Side-chain swaps in an antibody Fv against an aphid ubiquitin-like protein

The target was a ubiquitin-like domain-containing protein from the aphid Aphis gossypii. Its site comprised a helix, the neighbouring strands and adjoining loops, and mixed hydrophobic with charged side chains.

Target sequence: MAESKGDAPENRITIKVESSIVGHYDTVFYSMKKTSKIQILMNAYCERTGFDIRSIRFVFNNRVISERVTPSFLEMEDGSEIYVHRAQGGPDDYNNLYLL

Starting Fv: VH: EVKLHQSGAELVNPGASVKISCKAPGYSISDTYLEWVKQRPGHGLEWIGEILPGLGYINYNEKFKDKATFTADTSSNTAYMQLSSLTSDDSAVYYCAKGVFRYWGQGTTVTVSS VL: DIELTQSPSSMYASLGERVTITCKASQDVGNRVNWFQQKPGKSPKTLIYHANNLQDGVPSRFSGSGSGQDYSLIISSLEFEDMGIYYCLQIFSLIKTFGGGTKLELK

Co-folded model of the target and the binder:
Amino acid sequence: MAESKGDAPENRITIKVESSIVGHYDTVFYSMKKTSKIQILMNAYCERTGFDIRSIRFVFNNRVISERVTPSFLEMEDGSEIYVHRAQGGPDDYNNLYLL
Amino acid sequence: EVKLHQSGAELVNPGASVKISCKAPGYSISDTYLEWVKQRPGHGLEWIGEILPGLGYINYNEKFKDKATFTADTSSNTAYMQLSSLTSDDSAVYYCAKGVFRYWGQGTTVTVSS
Amino acid sequence: DIELTQSPSSMYASLGERVTITCKASQDVGNRVNWFQQKPGKSPKTLIYHANNLQDGVPSRFSGSGSGQDYSLIISSLEFEDMGIYYCLQIFSLIKTFGGGTKLELK
């Protein structure tokens, strides 16, 4: 039995974001609606860390994810993990067809 | 130009509470960090904590966790900091800031009467 | 908590002089340092973010440099309006901390 926080919908999940970048290891947890674009998480992470979004990649289940997708599209569950890596060769590396 | 607007000055009694608002007209507060800072003469600047409303993230400086409470109303695009159990040490100017300290509000002076 | 030590705590400088203010962190903060100015009775104004990026609307005479633990704010040619207190701030840690400030006065 899970008790909801008041009448909040059960379509929110908590996502763990973990950096594997040398010298910048950190972990942060974000709660977001499964129907919201992942862009909000990516932008918040970059705001917090100072990384240029074009210099890093966000990875879920070993695939680079696009800012235009949603947790629902990616079939994320509560506790899903996103890993952050340096982008090889610059910003062109993160538009992965498999996630569109 | 990004402008943050804070609620007006407060003169309050010891033991009371005060609630300070912070608004960013034209910008959504849901998608960015909102920081709260305390400034007293001779004590420099102290980070109280931050909230990221759209991602359910709140982080308090341990020093202030029993003093400050952050909330946000995304429908009115307004963030709030409540300060409780006020004492003379709480008399200060309080700032909100947006975008991890990229833009600052004008400040709210809280004076706790003796 | 990450400690930031600013130097000098205060200084006098003449119009047109080059001014350098330093900020030393107790550990590597990965260029996640902001600089801001505060004039008496006014709110802070961010000048430099992420060590070396000039905030929109800030004159180009301001610049930032440094890496690791050592950071500097530079004013290439001091102007009258630059008087005030300058602070560094590290945003690397989940717990943000400020330097003690540097008061800049006209000589």

Binder residues carry the prefix H: (heavy chain) or L: (light chain), target residues carry none, and numbering is sequential along each chain. All structures and binding changes were computed, not measured in the laboratory. Each variant was built on, and compared with, the best design so far, termed the baseline.

With L:Phe92Tyr, predicted binding came out about equal to the baseline. This CDR-L3 phenylalanine had only grazed Gly23 and His24 in a target loop. Tyrosine rested against His24 and hydrogen-bonded to the Gly23 backbone, but these contacts brought no clear benefit, and the swap was dropped.

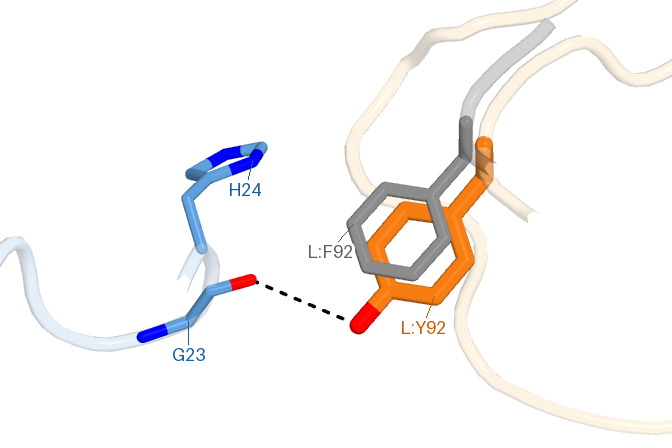
L:Phe92Tyr beside Gly23 and His24, with the old side chain gray, the new one orange and target residues blue. Each close-up shows one of several predicted models, with close polar atoms joined by dashes; the text follows the consensus of the predictions, so the two can differ.

Carrying H:Tyr57Ser, the binder was predicted to attach more firmly. The CDR-H2 tyrosine had lain against Val28 on a strand, whereas serine merely brushed Ser31. Elsewhere, H:Asp31 gained contact with Ile40 and a hydrogen bond to Asn43, so the benefit may have been indirect. This variant became the baseline.

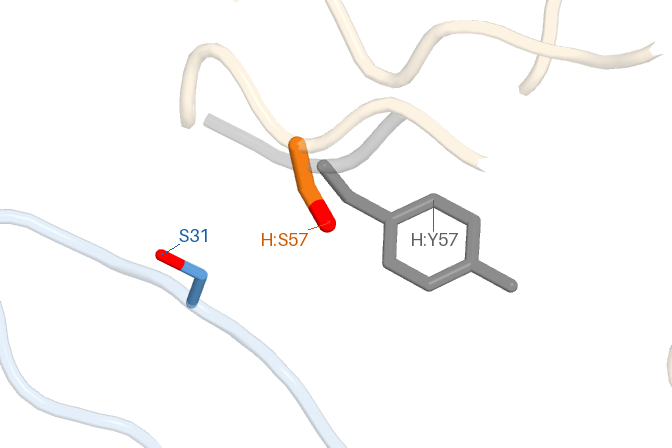
H:Tyr57Ser near Ser31, with the old binder laid onto the new pose.

H:Gly54Asp produced far looser modelled binding. Glycine, also in CDR-H2, had lain at the fringe of Ser36 and Ile40. With aspartate the pose shifted: its backbone hydrogen-bonded to Arg12 and H:Leu55 paired with the Ser31 backbone, but H:Asp31 lost Ile40 and Asn43. A carboxylate near hydrophobic Ile40 was plausibly costly to desolvate, and the swap was discarded.

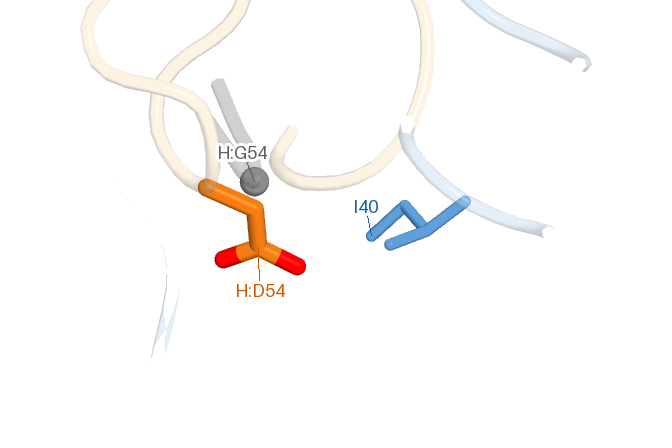
H:Gly54Asp near Ile40, with the old binder laid onto the new pose.

H:Leu55Trp pushed predicted binding sharply downward. The neighbouring leucine had nestled among Tyr30, Met32, Ile40 and Leu41, where strand met helix, with its backbone bonded to Arg12. The variant could not be placed reliably on the target, possibly because the indole was too large for this hydrophobic pocket.

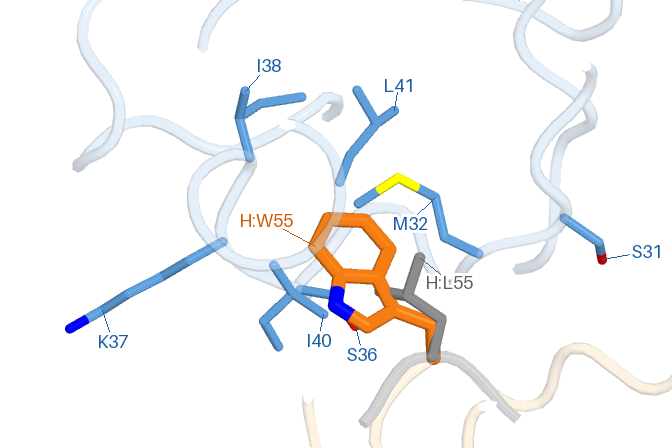
H:Leu55Trp among Ser31, Met32, Ile40 and Leu41, with the variant laid onto the earlier design's pose.

The H:Gly99Asp change hurt computed binding severely. This CDR-H3 glycine had sat just within reach of Glu47 on the helix, and the variant had no dependable binding arrangement. Repulsion between carboxylates, or crowding where there had been no side chain, could account for this.

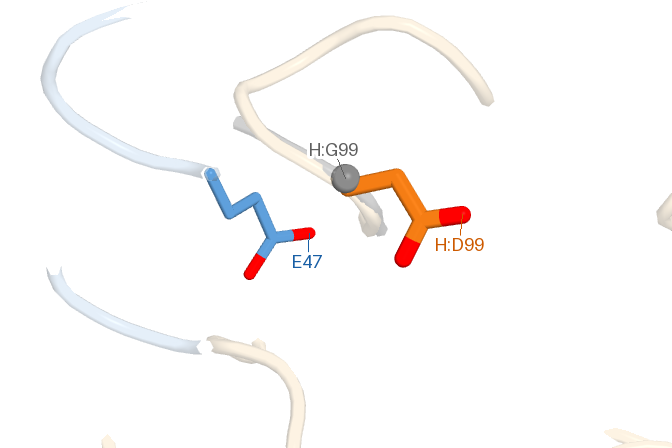
H:Gly99Asp beside Glu47.

With H:Gly54Tyr, predicted binding came out stronger than for the baseline. Where glycine had offered almost nothing, tyrosine leaned on Ile40 and bonded through its backbone to Arg12. The pose shifted, bringing H:Tyr33 against Glu47, pairing the H:Leu55 and Ser31 backbones and bonding H:Ser57 to the Phe29 backbone, while H:Asp31 lost Ile40 and Asn43. Aspartate had caused much the same rearrangement, so the ring's cover of Ile40 probably helped make the difference. The swap was carried forward.

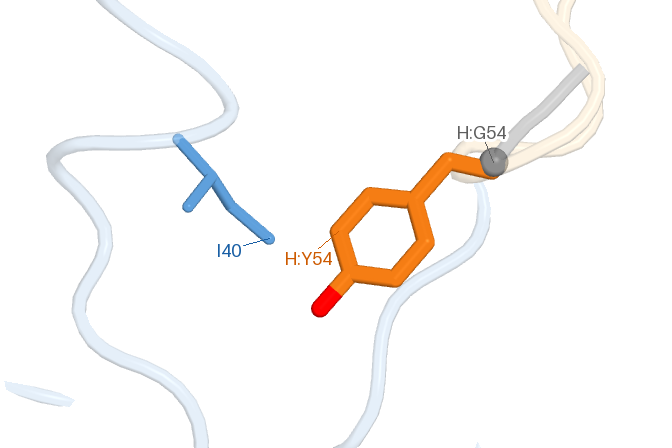
H:Gly54Tyr against Ile40, with the old binder laid onto the new pose.

Carrying H:Leu55Trp on this new background, the binder was expected to attach far less firmly. Leucine now contacted Tyr30, Met32 and Ile40 and paired with the Ser31 backbone. Tryptophan again left the placement uncertain, suggesting that the shifted pose had no more room for it.

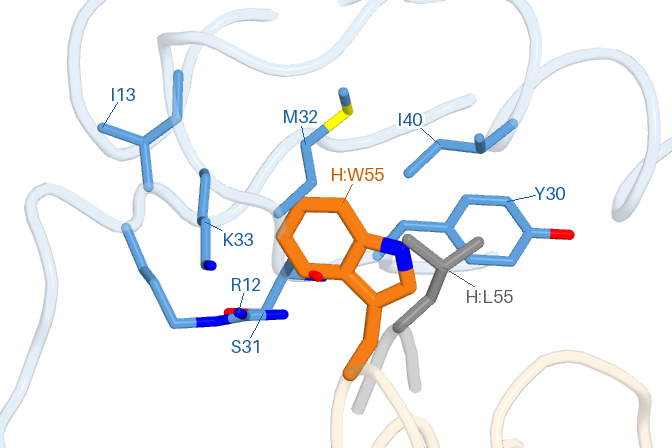
H:Leu55Trp near Tyr30, Ser31, Met32 and Ile40, with the variant laid onto the earlier design's pose.

H:Gly56Arg produced tighter modelled binding. The CDR-H2 glycine had only skimmed Phe29 and Ser31, whereas arginine lay along Arg12 and Ser31. This brought two positive charges together, but arginines can stack when partly exposed to water, and the added contact presumably outweighed the repulsion. The variant became the baseline.

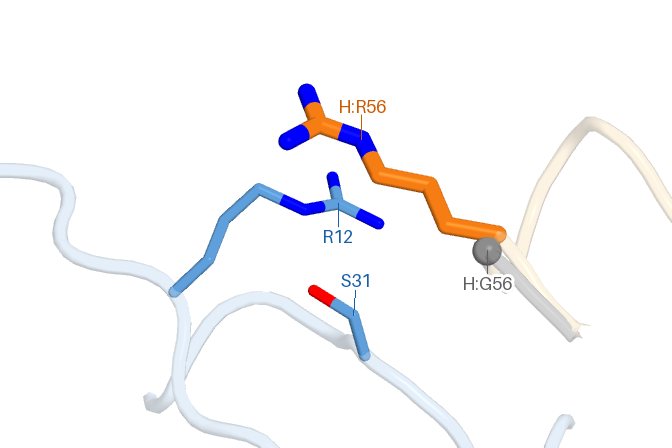
H:Gly56Arg beside Arg12 and Ser31.

H:Leu55Gln pushed predicted binding steeply downward. Glutamine kept leucine's contacts with Tyr30 and Ile40 and the backbone pairing with Ser31, and added a hydrogen bond to the Ile40 backbone, but it lost Met32. The new bond apparently did not repay burying a polar amide in a hydrophobic pocket.

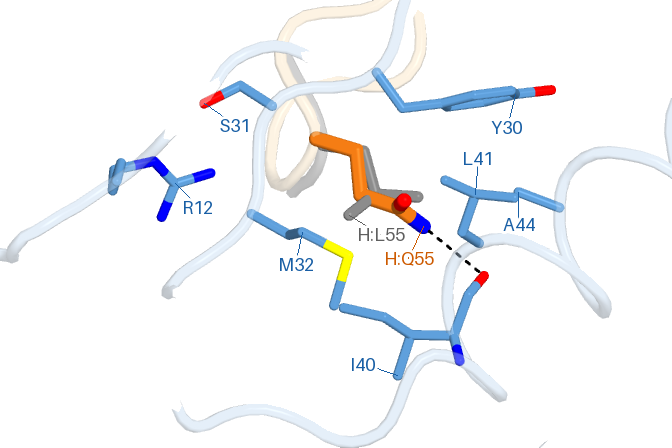
H:Leu55Gln among Tyr30, Ser31, Met32 and Ile40.

The H:Ser57Phe change was neutral for computed binding. Phenylalanine gave up serine's bond to the Phe29 backbone, kept Tyr30 and reached Val28 and Arg48. Hydrogen bonds appeared elsewhere, including one from H:Thr32 to Glu47, but the salt bridge between H:Glu50 and Arg48 and some light-chain packing disappeared. Gains and losses seemed to cancel, so a ring here was not always a liability. Serine stayed.

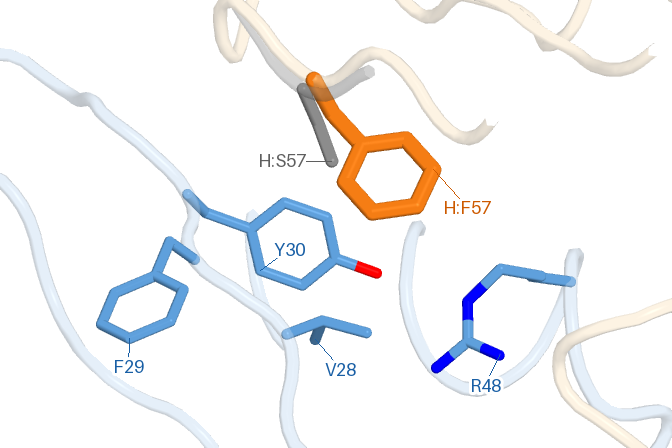
H:Ser57Phe near Val28, Phe29, Tyr30 and Arg48.

With H:Val100Ile, predicted binding came out level with the baseline. The CDR-H3 valine had rested against Glu47, and isoleucine preserved this contact while extending to Arg48. The extra carbon was tolerated without evident benefit, and valine was retained.

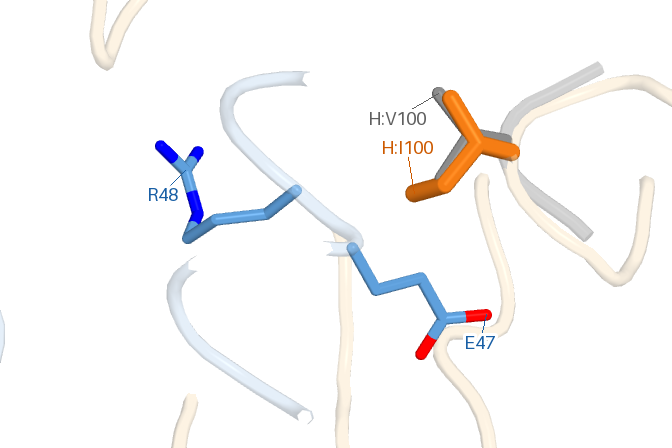
H:Val100Ile beside Glu47 and Arg48.

Carrying L:Phe92Tyr on this baseline, the binder was predicted to attach with similar firmness. Phenylalanine by now contacted Gly23, His24 and Phe51, with a backbone bond to His24. Tyrosine kept all but Gly23 and hydrogen-bonded to Arg86, while L:Ile91 lost Thr49. The hydroxyl, perhaps as well satisfied by water, again earned no place in the design.

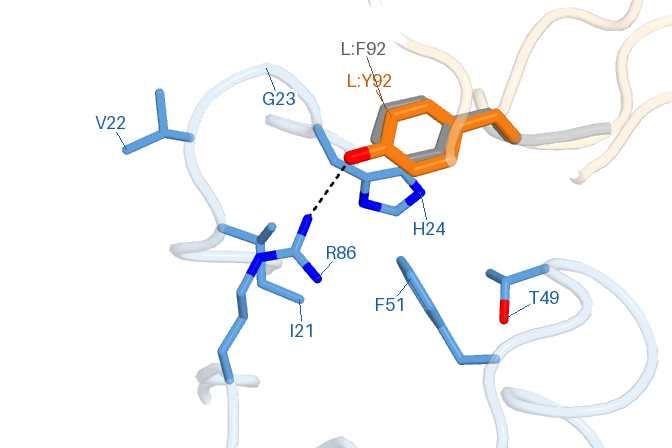
L:Phe92Tyr near Gly23, His24, Phe51 and Arg86.

H:Leu55Phe produced looser modelled binding. The ring kept leucine's hydrophobic partners and added Leu41 and Ala44, but the backbone pairing with Ser31 was lost. Despite some gains in CDR-H1, H:Arg56 left Ser31, H:Ser57 released Phe29, and the salt bridge from H:Glu50 to Arg48 broke. The larger side chain seemed to fit only by levering CDR-H2 off the strand.

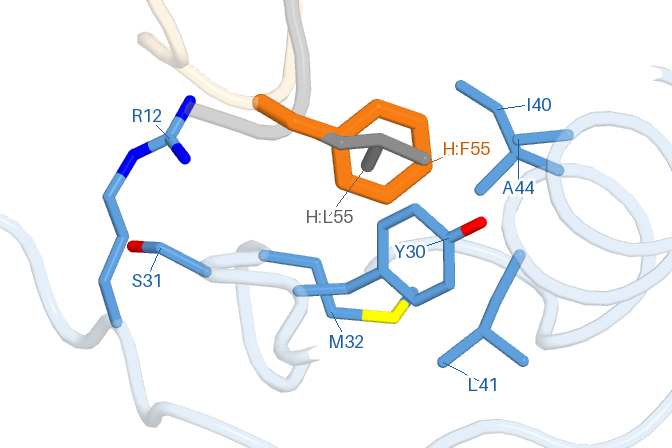
H:Leu55Phe among Tyr30, Ser31, Met32, Ile40, Leu41 and Ala44.

H:Val100Tyr pushed predicted binding far downward. Tyrosine exchanged valine's contact with Glu47 for one with Arg48. L:Ile91 lost Thr49, and L:Leu94 traded its backbone bond to Arg48 for simple packing. Since isoleucine had been tolerated, the ring was probably too bulky for this spot beside the helix.

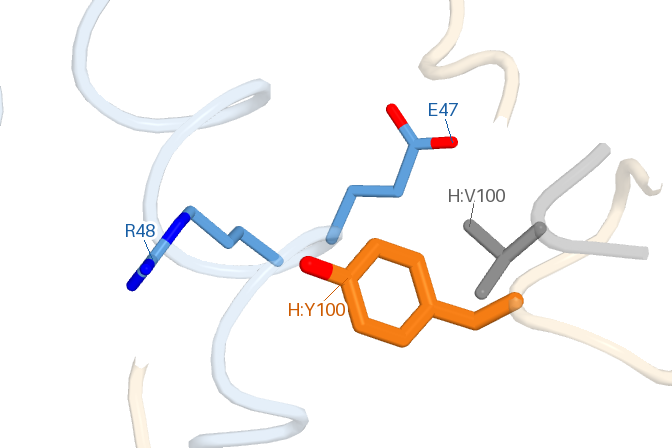
H:Val100Tyr beside Glu47 and Arg48.

The L:Gln27Phe change was neutral for computed binding. The CDR-L1 glutamine had hydrogen-bonded to the Gly23 backbone, whereas phenylalanine made no persistent contact with the target. That bond therefore appeared to contribute little, and the baseline stood.

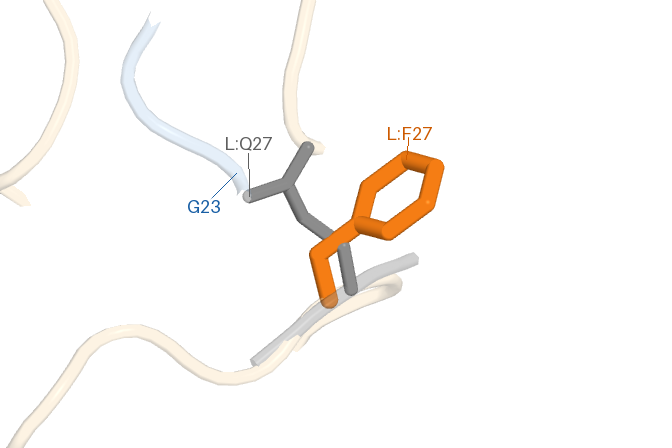
L:Gln27Phe near Gly23.

The best design overall was H:Gly54Tyr/H:Gly56Arg/H:Tyr57Ser, with the light chain unchanged. It was predicted to bind far better than the starting Fv, and its interface was modelled with confidence.

Final Fv: VH: EVKLHQSGAELVNPGASVKISCKAPGYSISDTYLEWVKQRPGHGLEWIGEILPYLRSINYNEKFKDKATFTADTSSNTAYMQLSSLTSDDSAVYYCAKGVFRYWGQGTTVTVSS VL: DIELTQSPSSMYASLGERVTITCKASQDVGNRVNWFQQKPGKSPKTLIYHANNLQDGVPSRFSGSGSGQDYSLIISSLEFEDMGIYYCLQIFSLIKTFGGGTKLELK

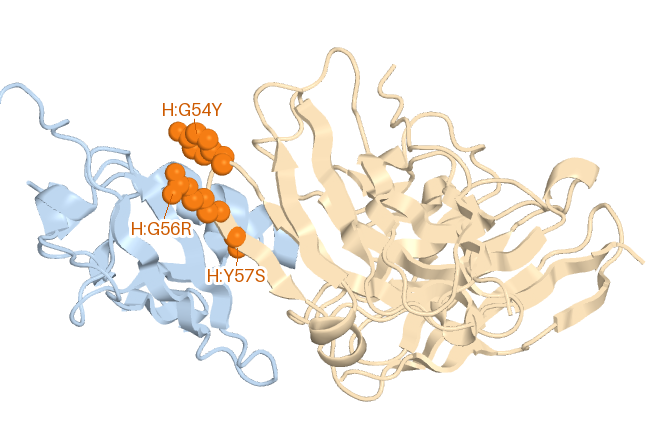
The final complex, with the target pale blue, the binder pale orange and side chains that differ from the start as orange spheres.

Taken together, the predictions favored an interface centred on CDR-H2. At H:55 they favored leucine, hydrophobic enough for the pocket of Tyr30, Met32 and Ile40, yet small enough to preserve backbone pairing with Ser31. Around it they favored tyrosine at H:54 over Ile40, arginine at H:56 along Arg12 and Ser31, and serine at H:57 by the Phe29 backbone, although phenylalanine did about as well there once the other swaps were in place.

Along the helix, the predictions favored glycine at H:99 and a compact branched side chain at H:100 against Glu47. H:Tyr33, which spanned Tyr30, Ala44, Glu47 and Arg48, and H:Glu50, which bridged to Arg48, also supported the modelled interface but were never varied. The light chain accepted either phenylalanine or tyrosine at L:92 and did not need the hydrogen bond at L:27. The choices to avoid, according to the predictions, were aspartate at H:54 or H:99, a polar amide at H:55, and aromatic bulk at H:55 or H:100.